Client: Which surface of the target does my nanobody cover? The target is a Vibrio protein of the antibiotic biosynthesis monooxygenase family.

Target sequence: MFIAIYEFEVKAGRVEVFRHAWFEVTKYLHQYAGSLGSRLHDTQQPEVLLAYAQWPDEESWCTPKEIEDPNYHYYWRVMKDCLVASRTLHKLTTNTDYLQQQPFEN

Starting nanobody: QVQLQESGGGLVQAGGSLRLSCAASGSIDIFDDMGWYRQAPGKQREFVAISMFVTIGYAGSVKGRFTISRDNAKNTVYLQMNSLEPEDTAVYYCNVDKDSEDYWGQGTQVTVSA

Consultant: It covers a largely aromatic patch, including target Y6, W55, W61, Y72 and W76, bordered by a loop around K65 and a strand around S86. CDR1 and CDR2 fill the patch, while CDR3 lies by the strand. Every structure and binding outcome here is computed, not measured. Numbering runs sequentially along each chain, without an antibody scheme. Each candidate modifies the reference, meaning the best design so far.

Client: Which direction does binding move with F53W/D99N?

Consultant: Nowhere; it is predicted to stay about flat. In CDR2, tryptophan keeps the phenylalanine's contacts with target L29, W55, W61 and W76, adding Y6 and a hydrogen bond to the W61 backbone. In CDR3, asparagine loses the aspartate's bond to the target S86 backbone. A gain may offset a loss, or neither may matter. The reference stays.

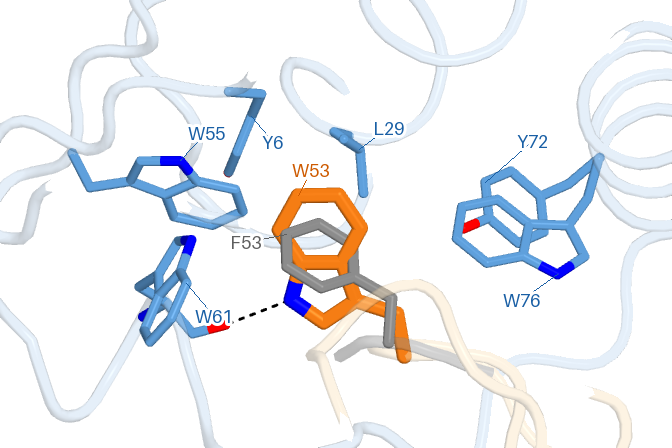
F53W near target W55, W61 and W76, with the old side chain gray, the new one orange and target residues blue. Throughout, dashed lines are the polar contacts of just the one model drawn; only those that persist from model to model count as bonds in the text.

Client: What happens to affinity with F31I/D99I?

Consultant: Predicted affinity falls. Binder F31, in CDR1, lies against target Y6, F8, W22, W76 and M79; isoleucine keeps only W76 of these and leans on K80 and S86. Binder I99 trades the hydrogen bond to target S86 for nonpolar contact. Either replacement could be responsible, and neither is kept.

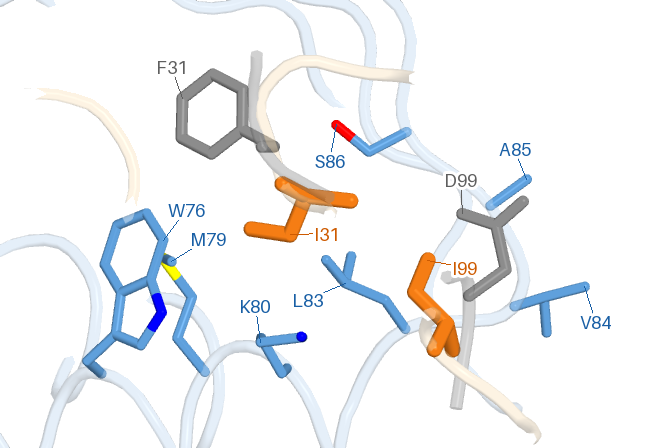
F31I/D99I with target W76, K80 and S86.

Client: Would ordering F53I/I56R give me a better binder?

Consultant: No, the prediction is a worse binder. Without its ring, binder residue 53 loses target L29, W55 and W61, retaining only W76. Binder R56 still rests on target P64 and E66 but loses the backbone pairing with K65. Both CDR2 losses could plausibly contribute.

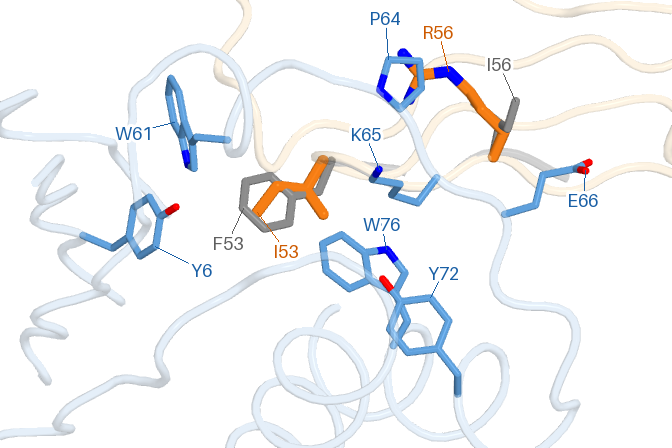
F53I/I56R with target W61, P64, K65, E66 and W76.

Client: What is the expected outcome of D33S/D97P?

Consultant: Likely severely impaired relative to the reference. Binder D33, in CDR1, hydrogen-bonds to target W76, which the shorter serine hardly reaches. In CDR3, proline loses the backbone bond from binder D97 to target K80. Proline restricts the backbone and lacks an amide hydrogen, so it may distort the loop. Binder D29 and D99 also lose contacts, but I cannot divide the blame between the replacements.

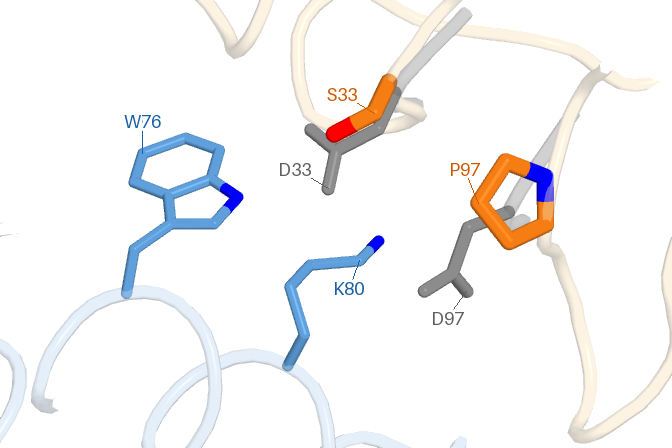
D33S/D97P with target W76 and K80.

Client: Which way does binding go with D29N/D32Y?

Consultant: Sharply downward, as modelled. Binder D29 sits against target R87 and hydrogen-bonds to both the side chain and backbone of T88; asparagine only grazes that strand. Binder residue 32 makes little contact before or after. Losing the strand attachment is a plausible cause, though this candidate removes two CDR1 negative charges at once.

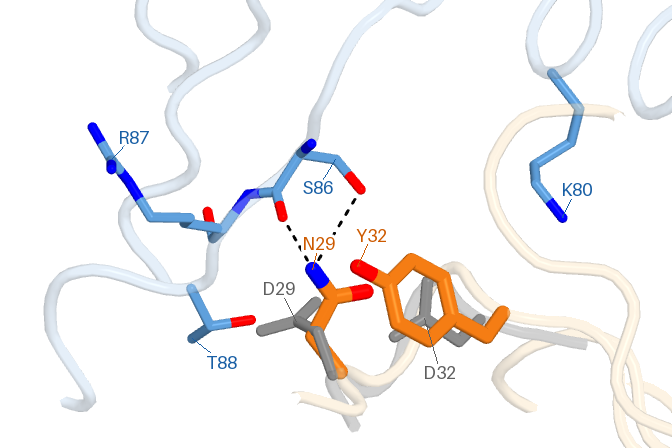
D29N/D32Y with target K80, S86, R87 and T88.

Client: How does affinity respond to T55I/G57E?

Consultant: Computed affinity rises, and this becomes the reference. Binder T55 hydrogen-bonds to target Y72; isoleucine gives up that bond but reaches L29 while staying against I67 and Y72. A nonpolar branched side chain seems to suit those greasy neighbours. Binder E57 adds a hydrogen bond to target H73, where glycine only brushes E66. This candidate alone cannot separate the two CDR2 replacements.

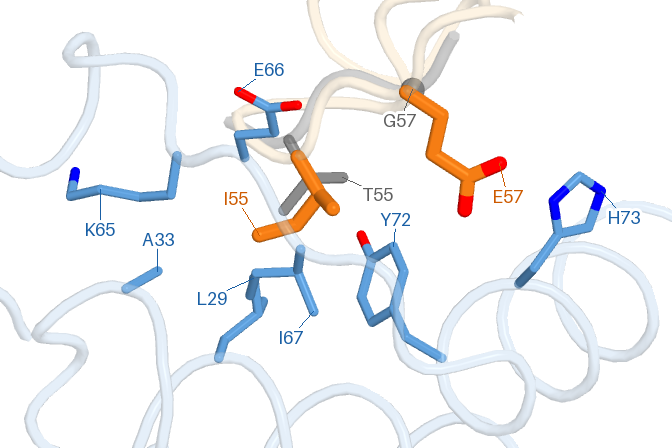
T55I/G57E with target L29, I67, Y72 and H73.

Client: Would adding V54G give me a better binder than I have now?

Consultant: No, a roughly equivalent one is predicted, so valine stays. Glycine loses the valine's contacts with target C62 and T63, and its backbone pairs with I67 instead of K65. Binder F53 gains a backbone bond to target Y72 as binder M52 loses one. CDR2 appears to compensate by resettling.

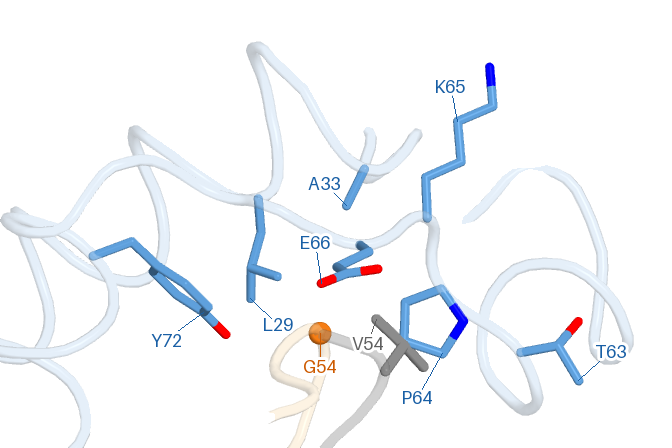
V54G with target T63, K65 and Y72.

Client: What should I expect from D33N?

Consultant: Binding is likely impaired relative to the reference. There, binder D33 forms salt bridges with target R77 and K80 besides bonding to W76. Asparagine keeps the hydrogen bond but loses the salt bridges and the packing against W76. Since the two side chains are nearly the same size, the charge probably matters.

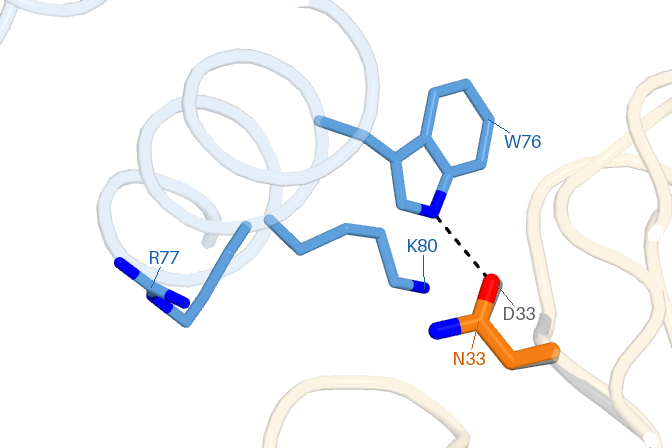
D33N with target W76, R77 and K80.

Client: Which direction does M52S/I55T take binding?

Consultant: Downward, by prediction. Binder M52 stretches across target Y72, H73 and W76, whereas serine touches only W76 and loses the backbone bond to Y72. Restoring threonine at binder 55 gives up target L29. Both replacements shrink the nonpolar face of CDR2, which may explain the decline.

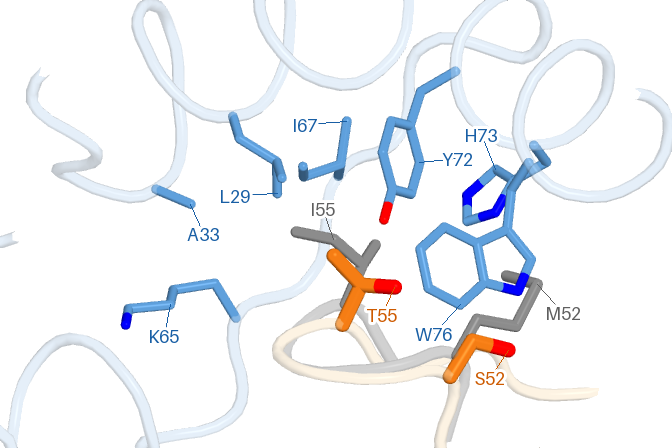
M52S/I55T with target L29, Y72, H73 and W76.

Client: What happens to affinity when E57Q is introduced?

Consultant: Modelled affinity holds about steady, and glutamate stays. Glutamine swaps the hydrogen bond to target H73 for one to the I67 backbone, while still resting against H73. Negative charge seems unnecessary at this position.

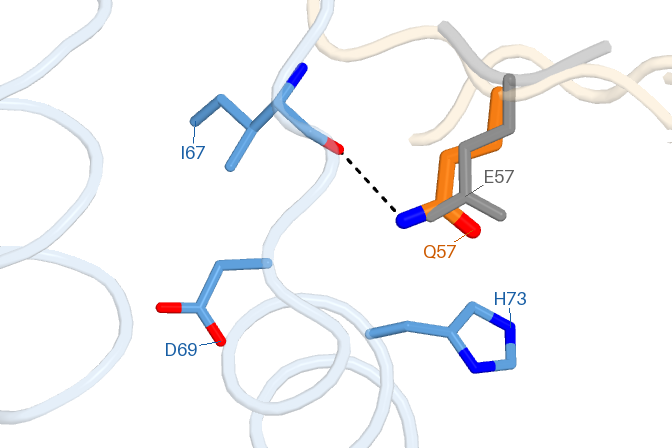
E57Q with target I67, D69 and H73.

Client: Would I get a better binder by ordering F31L?

Consultant: Yes, a better binder is predicted, and it becomes the reference. Leucine keeps the contact with target Y6 and the backbone bond to K80, gains R87, and gives up F8, W22, W76 and M79. Neighbouring binder I30 picks up target C62. Leucine may fit more comfortably, but the contacts do not really explain the gain.

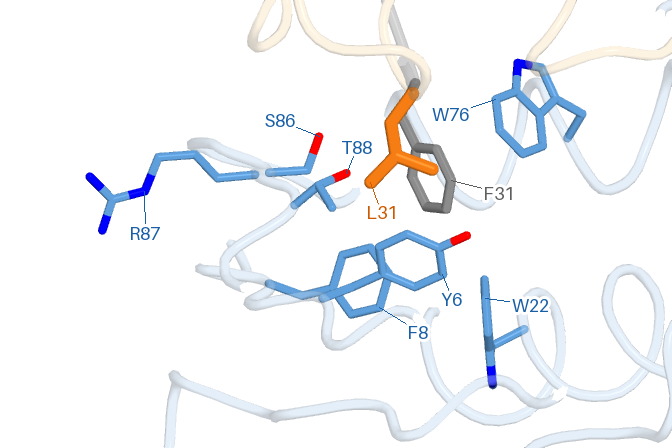
F31L with target Y6, F8, W22, W76 and R87.

Client: How is D99F expected to compare with that reference?

Consultant: Binding is likely impaired. Phenylalanine spreads over target K80, L83, A85 and S86, but cannot make the aspartate's hydrogen bond to the S86 backbone. Binder S100 also loses its bond to the target L83 backbone. Extra nonpolar contact apparently does not repay the loss of these polar partners.

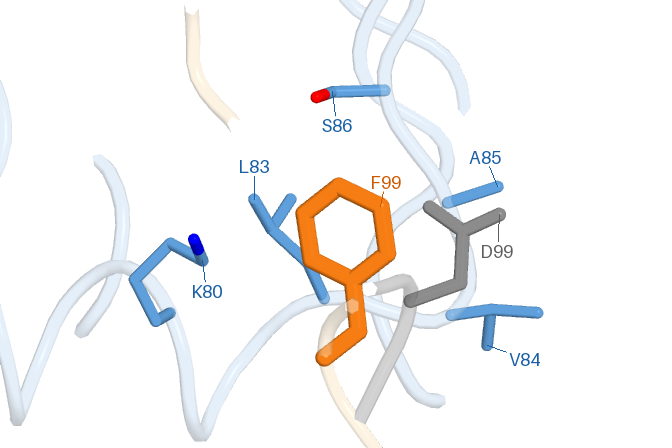
D99F with target K80, L83, A85 and S86.

Client: Where does binding move with D32L?

Consultant: Downward, in the predictions. In the current reference, binder D32 forms a salt bridge with target K80. Leucine has a similar shape but no charge, and scarcely meets the lysine, so the lost charge pairing is the likely cost.

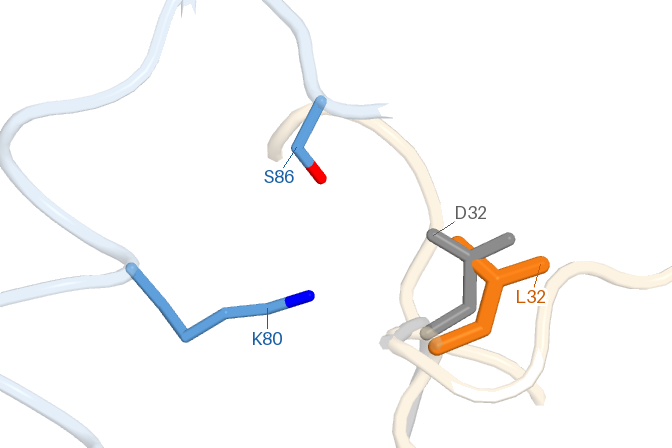
D32L with target K80 and S86.

Client: What does E57A do to affinity?

Consultant: Predicted affinity stays about level, so the reference is unchanged. Alanine loses the hydrogen bond and nearly all contact with target H73, without evident penalty. Together with E57Q, this suggests that the earlier T55I/G57E gain comes mainly from the isoleucine.

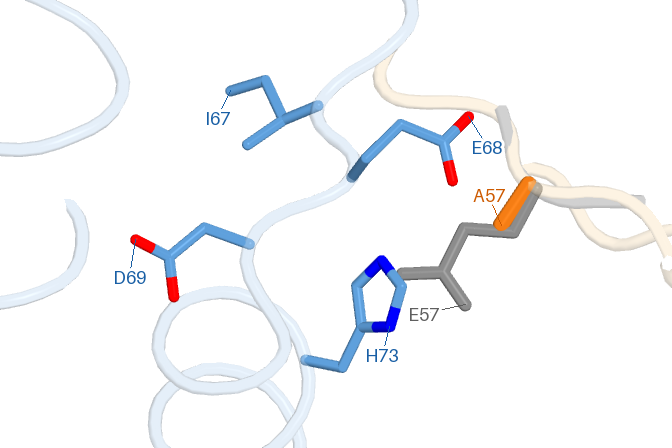
E57A with target I67, D69 and H73.

Client: Would ordering D33W improve on what I have?

Consultant: No, a much worse binder is expected. Tryptophan lies against target R77 and K80 but forfeits the hydrogen bond to W76 and the salt bridge to R77. Binder L31 and M52 also lose their backbone bonds to target K80 and Y72, respectively. The bulky ring probably displaces its neighbours as well as removing the charge.

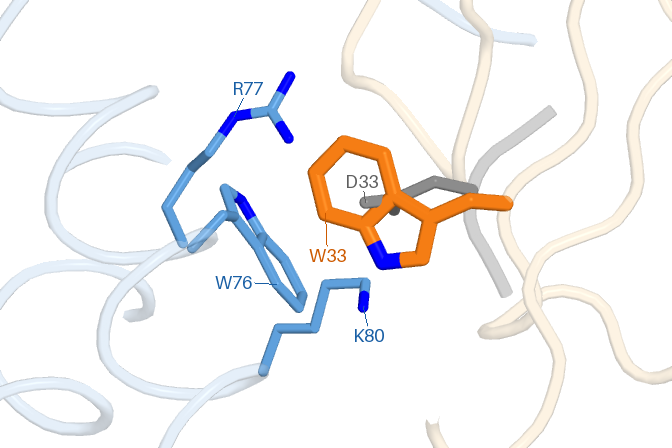
D33W with target W76, R77 and K80.

Client: What is the expected binding outcome of F53Y?

Consultant: Likely improved relative to the reference, so it is kept. The ring stays against target L29, W55 and W76, and the tyrosine now hydrogen-bonds to Y6 and W61. Those aromatic residues carry polar groups of their own, so an added hydroxyl plausibly satisfies them while preserving most of the packing.

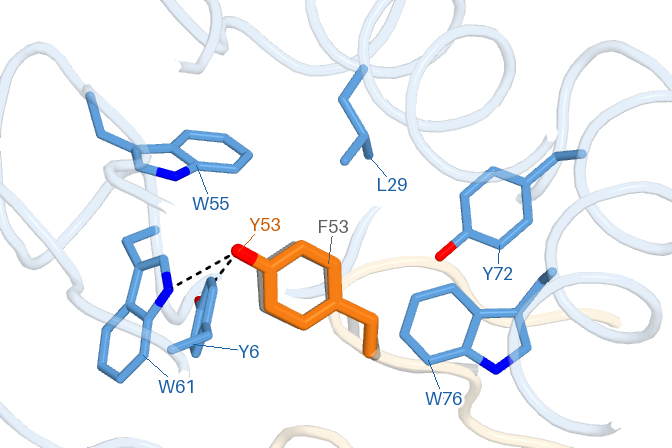
F53Y with target Y6, L29, W55, W61 and W76.

Client: Which design comes out best overall?

Consultant: The one carrying F31L/F53Y/T55I/G57E. It is predicted to bind far better than the starting nanobody, with a confidently modelled interface.

Its sequence: QVQLQESGGGLVQAGGSLRLSCAASGSIDILDDMGWYRQAPGKQREFVAISMYVIIEYAGSVKGRFTISRDNAKNTVYLQMNSLEPEDTAVYYCNVDKDSEDYWGQGTQVTVSA

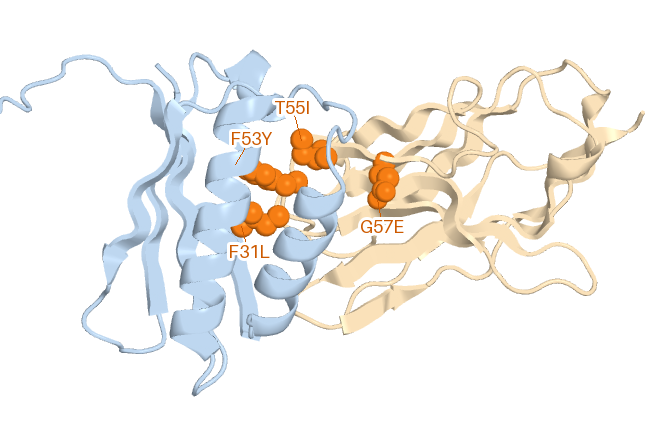
The whole final complex, with the target pale blue, the binder pale orange and side chains that differ from the start as orange spheres.

Client: So what does this target want from a binder?

Consultant: The predictions favor a nonpolar CDR2 centre with polar attachments around it. Binder 53 suits an aromatic ring, best of those tried a tyrosine that bonds to target Y6 and W61. Beside it, they favor isoleucine at binder 55, against target L29, I67 and Y72, and retaining binder M52 and I56, although evidence for these three comes from paired replacements. At binder 31, leucine is preferred to phenylalanine.

They also favor aspartates at binder 32 and 33, facing target K80 and R77, and at binder 99 and probably 29, bonding to the target strand at S86 and T88. Binder 54 and 57 tolerate the replacements tried, including smaller ones. Avoid stripping the nonpolar face of CDR2, neutralizing binder D33, or exchanging those aspartates for large hydrophobic side chains, even ones that touch more of the target.